The target was a PRC domain containing protein from Actinomycetes.

Target sequence: MTQPWSYREGVLSDTSVSLIGFDVEAVDGKIGSVDEESNAVGDSYLVVDTGFWIFGKKVILPASTVTEVDPQNKKVFLARTKEEIKEAPEFDEATHKDPGYRQQVGDYYGRYPDLP

Starting minibinder sequence: SRRRFLRRFLRRIRRLRRRLLRAYRRKRRNGEIHFTEEQFERFVDKMEDFYYDEFEDLMENGASDEELEDFLDWLADIDEEEAIAYFEREIEKQ

All structures and binding changes described here were predicted by a model, not measured.

The first variant combined Phe50→Met, Ala83→Phe and Tyr86→Ser in the binder, and predicted affinity fell sharply. In the starting design, Phe50 on helix 2 lay against the target's Phe52. On helix 4, Ala83 touched target Phe55, and Tyr86 covered Gly51, Phe52, Phe55 and Gly56 of the same target loop. The variant could not be placed reliably on the target, and no single substitution could be blamed. The starting design remained the reference, the design on which the next variant was built and against which it was judged.

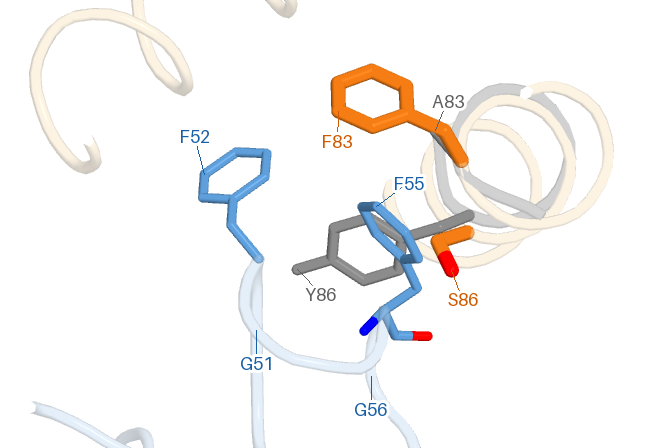
Tyr86→Ser and Ala83→Phe are overlaid on the earlier pose, with old side chains in gray, new ones in orange, and target Gly51, Phe52, Phe55 and Gly56 in blue. Throughout, dashed lines are the polar contacts of just the one model drawn; the text follows the consensus of the predictions, so the two can differ.

Glu54→Asp, on helix 2, was computed to be favorable. Both acids rested against target Gly29 and Lys30, hydrogen-bonded to the Lys30 backbone and formed a salt bridge with target Lys82. Elsewhere, binder Phe43 gained a contact with target Phe52. Aspartate is one methylene shorter, so it may have held the same partners with less flexibility or let the helix sit closer. This variant became the reference.

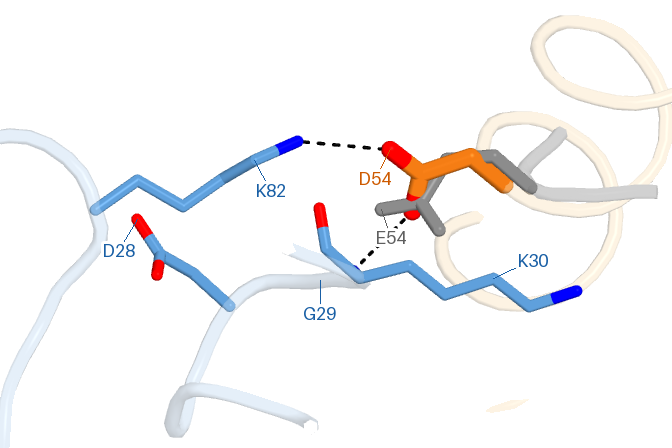
Glu54→Asp is shown with target Asp28, Gly29, Lys30 and Lys82.

Lys46→Glu left predicted affinity about the same. Either side chain at this helix 2 position leaned on target Phe52, which suggested that the contact relied on the carbon stem the two share and cared little about charge. Lys46 was kept.

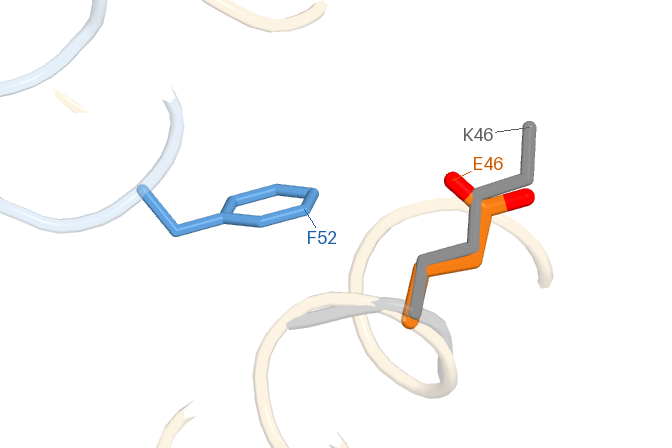
Lys46→Glu is shown beside target Phe52.

With Glu82→Met on the binder's helix 4, computed binding was essentially unchanged. Methionine lay against target Phe55, as glutamate had. A nonpolar side chain might seem the better neighbor for an aromatic ring, but it brought no evident benefit here, and the reference stood.

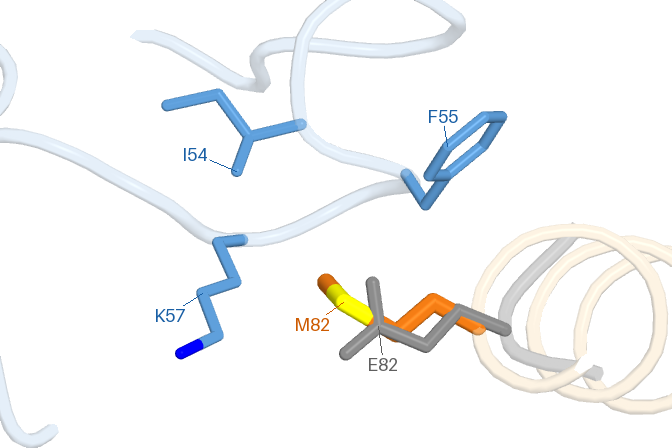
Binder Glu82→Met appears with target Ile54, Phe55 and Lys57.

Phe87→Trp, also on helix 4, was computed to be strongly unfavorable. Phenylalanine had sat against target Phe52, whereas tryptophan only grazed it. The larger ring system probably could not fit the same space, so adding bulk gave less contact. Phe87 stayed.

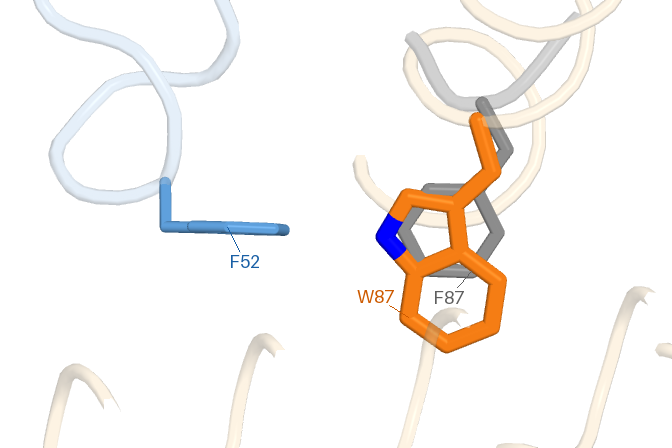
Phe87→Trp is drawn next to target Phe52.

Computed binding went down steeply with Tyr86→Met. The tyrosine had spanned target Gly51, Phe52, Phe55 and Gly56, and without it no dependable binding arrangement emerged. Glycines leave the backbone open to a flat ring, a fit that flexible methionine presumably could not reproduce. Losing this tyrosine might also have been enough to explain the first variant. The substitution was dropped.

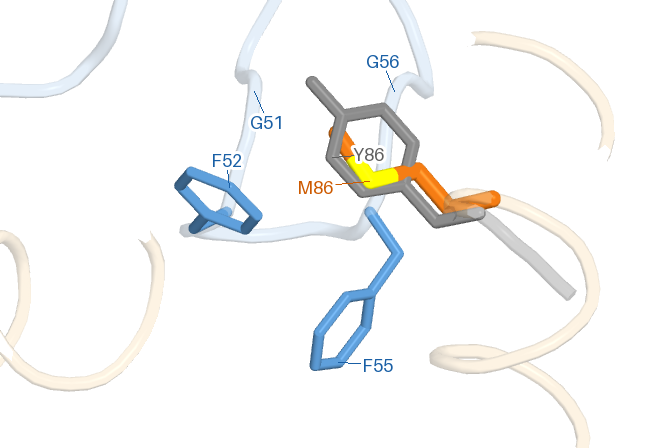
Tyr86→Met is shown with target Gly51, Phe52, Phe55 and Gly56.

Asp57→Gln, on the binder's helix 2, was computed to be neutral. In the reference, the aspartate only brushed target Lys30, while glutamine formed a hydrogen bond with target Glu25. A hydrogen bond at the edge of an interface often just replaces one to water, which may be why this one added nothing clear. Asp57 was retained.

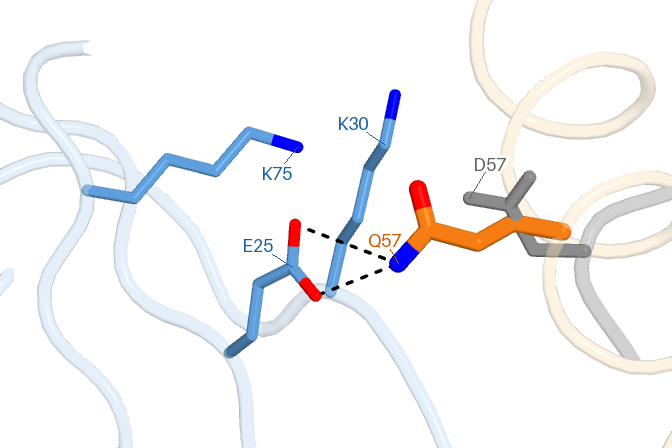
Asp57→Gln appears with target Glu25, Lys30 and Lys75.

When Asp54→Gly, Ala83→Tyr and Phe87→Ile were made together, predicted affinity fell far below that of the reference. Glycine removed the acid that had paired with target Lys82, tyrosine added bulk where alanine had met target Phe55, and isoleucine took away a ring that had touched target Phe52. Any of these could have contributed, and the modelled complex was too uncertain to reveal new contacts. None was carried forward.

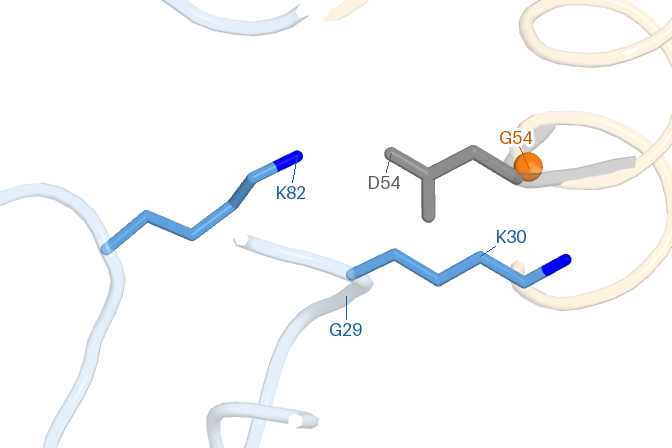
Asp54→Gly is overlaid on the earlier pose, with target Gly29, Lys30 and Lys82.

Asp79→Glu made no appreciable difference to computed binding. The aspartate, in the binder loop between helices 3 and 4, had only a glancing contact with target Phe55, and glutamate found no consistent partner. The position seemed peripheral, and the reference was kept.

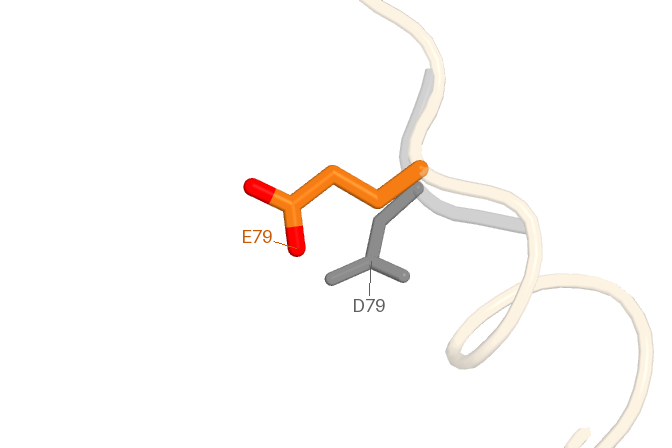
Asp79→Glu is shown with no target residue near enough to be drawn.

Predicted affinity fell with Asp54→Gln. Glutamine kept the contact with target Lys30 and the hydrogen bond to its backbone, but it no longer rested on target Gly29, and the salt bridge to target Lys82 became a hydrogen bond from a neutral amide. Together with the earlier glutamate comparison, this suggested that both negative charge and a short reach mattered. Asp54 remained.

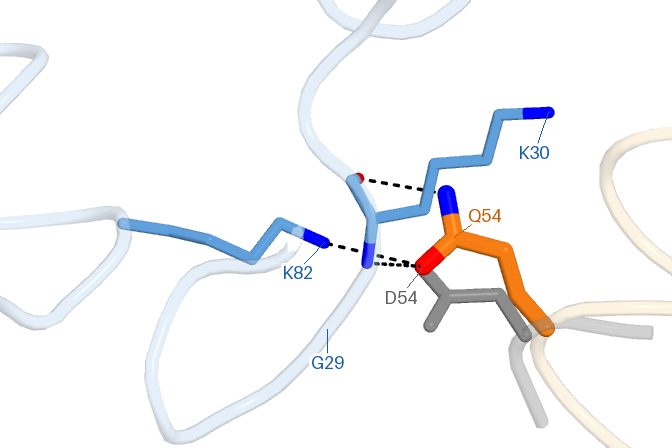
Asp54→Gln is drawn with target Gly29, Lys30 and Lys82.

Phe50→Leu was computed to be unfavorable. In the reference, the phenylalanine reached both Lys30 and Phe52 of the target, while leucine reached only Phe52. Binder Asp54 also lost its hydrogen bond to the Lys30 backbone, and binder Glu82 came away from target Phe55. A broad ring at position 50 apparently helped seat the binder across both parts of the site, and leucine was not adopted.

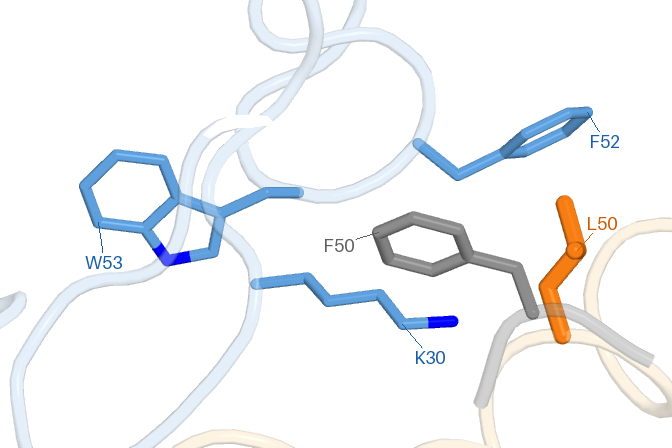
Phe50→Leu appears with target Lys30, Phe52 and Trp53.

Tyr51→Lys, on helix 2, sent computed binding down by a large margin. Tyrosine had both pressed against target Phe52 and hydrogen-bonded to its backbone. Lysine bonded to the backbones of target Phe52 and Trp53 but gave up the packing. The surroundings shifted too: binder Met47 met target Phe55, binder Phe50 met target Trp53, and binder Glu82 traded its Phe55 contact for a salt bridge with target Lys57, while binder Asp54 lost its bond to the target's Lys30 backbone. The new contacts evidently did not make up for those lost, and Tyr51 stayed.

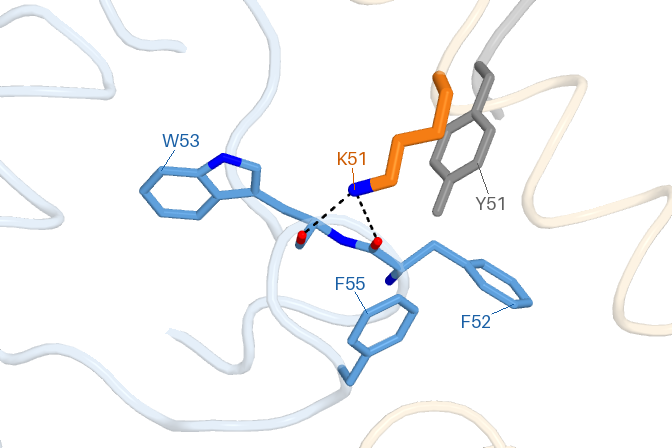
Tyr51→Lys is shown with target Phe52, Trp53 and Phe55.

The next variant carried Phe50→Trp, Asn61→Glu and Glu82→Met, and predicted affinity rose. Tryptophan kept the contacts with target Lys30 and Phe52 and extended to target Trp53. On helix 2, Asn61 had lacked a stable partner, and its replacement sat near the like charge of target Glu25. Met82 lay on target Phe55, as the glutamate had. Elsewhere, binder Leu58 gained a contact with target Asp28, and binder Phe43 left target Phe52. The wider ring was a plausible source of the gain, since Glu82→Met alone had been neutral, but Phe50→Trp was never tested by itself. All three substitutions entered the reference.

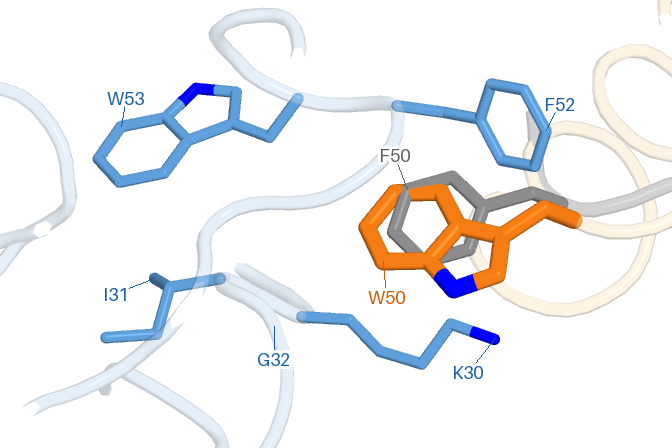
Phe50→Trp is drawn with target Lys30, Ile31, Gly32, Phe52 and Trp53.

Computed binding went down with Trp74→Glu on helix 3. The tryptophan had rested against target Trp53, whereas glutamate hydrogen-bonded to that residue and formed a salt bridge with target Lys82. Binder Met47 gained a contact with target Phe55 and binder Trp50 a backbone hydrogen bond with target Lys30, but binder Tyr51 stopped packing against target Phe52. The added polar bonds seemed a poor exchange for contact between rings, perhaps because partly burying a charge is costly. Trp74 was kept.

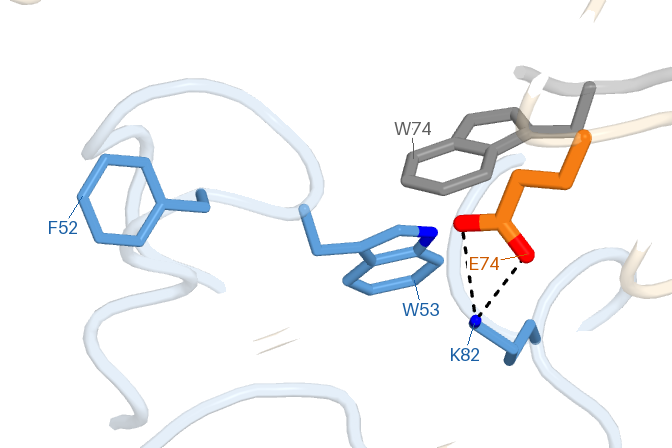
Trp74→Glu appears with target Phe52, Trp53 and Lys82.

With Glu67→Ile, also on helix 3, computed binding went up. Glutamate had made no lasting contact with the target. Isoleucine settled against target Asp28, and binder Leu58 now reached target Gly29 as well. The substitution may have helped both by extending the packed surface and by removing a negative charge near an acidic target residue. This variant became the reference.

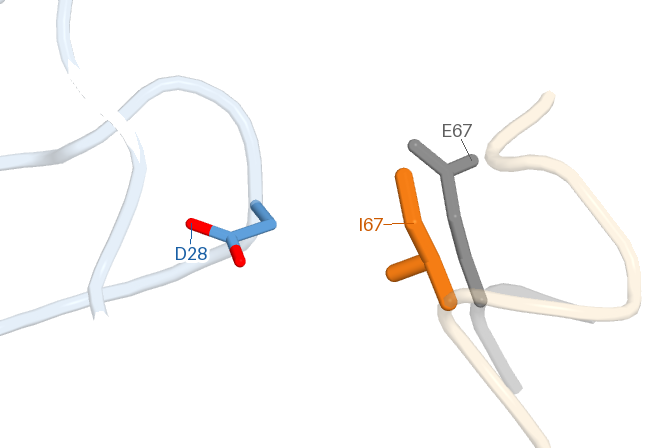
Glu67→Ile is shown beside target Asp28.

Predicted affinity held roughly steady with Trp74→Tyr. Tyrosine preserved the packing against target Trp53 and added hydrogen bonds to the backbones of target Phe52 and Trp53. Set beside the glutamate result, this suggested that an aromatic face mattered more here than extra hydrogen bonds. The reference kept its tryptophan.

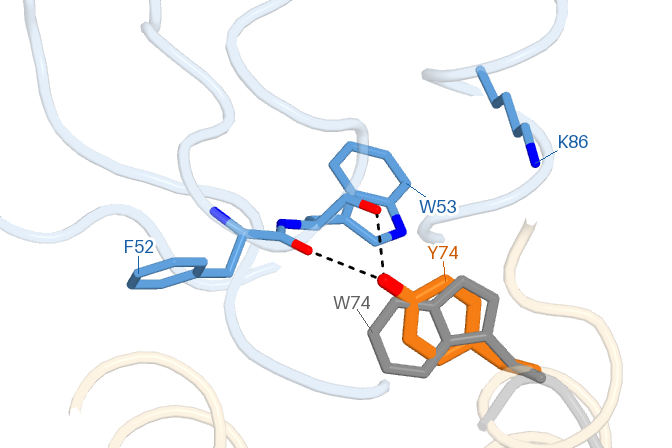
Trp74→Tyr is drawn with target Phe52, Trp53 and Lys86.

Ala83→Leu was computed to be unfavorable. Leucine touched target Phe55 just as alanine had, but binder Trp50 lost its contact with target Trp53. The larger side chain may have nudged the target loop out of position. That reading also fitted the variants carrying phenylalanine or tyrosine here, although both included other substitutions. Ala83 was retained.

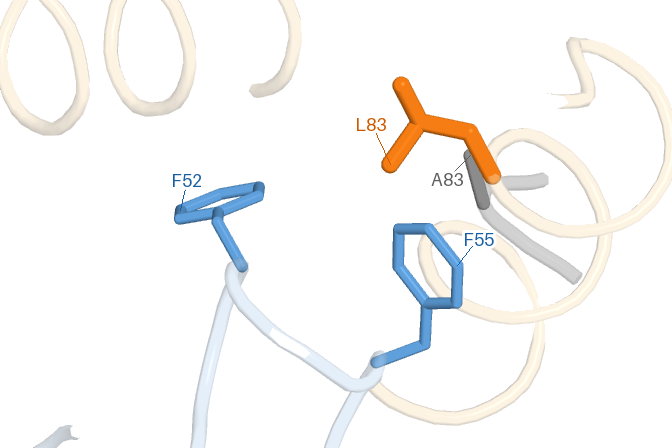
Ala83→Leu appears with target Phe52 and Phe55.

The best design overall carried Phe50→Trp, Glu54→Asp, Asn61→Glu, Glu67→Ile and Glu82→Met. Its predicted binding was far better than that of the starting design, and its interface was modelled with confidence.

Final sequence: SRRRFLRRFLRRIRRLRRRLLRAYRRKRRNGEIHFTEEQFERFVDKMEDWYYDDFEDLMEEGASDEILEDFLDWLADIDEEMAIAYFEREIEKQ

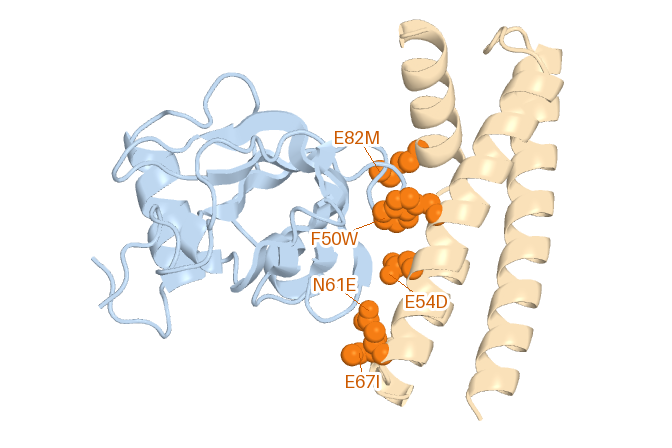
The whole final complex is shown with the target in pale blue, the binder in pale orange, and side chains that differ from the start as orange spheres.

Taken together, the predictions favored a binder that surrounded the target's Phe52, Trp53 and Phe55 with aromatic side chains. On the binder, that meant Tyr51 for packing and a backbone hydrogen bond, Tyr86 across the loop, Phe87 against target Phe52, and tryptophan or tyrosine at position 74. A broad ring at binder position 50, tryptophan in the best design, linked this loop to target Lys30, while position 83 did best as a small alanine. On the neighboring patch, the predictions favored a short acid at binder position 54, engaging target Lys82 and the Lys30 backbone, and a nonpolar isoleucine at position 67 beside target Asp28. Binder positions 46, 57, 79 and 82 tolerated the substitutions tried. The changes to avoid, by these predictions, were replacing the central rings with aliphatic or charged side chains, enlarging positions 83 or 87, and removing the charge at position 54. New hydrogen bonds and salt bridges did not raise computed binding when they came at the expense of aromatic packing.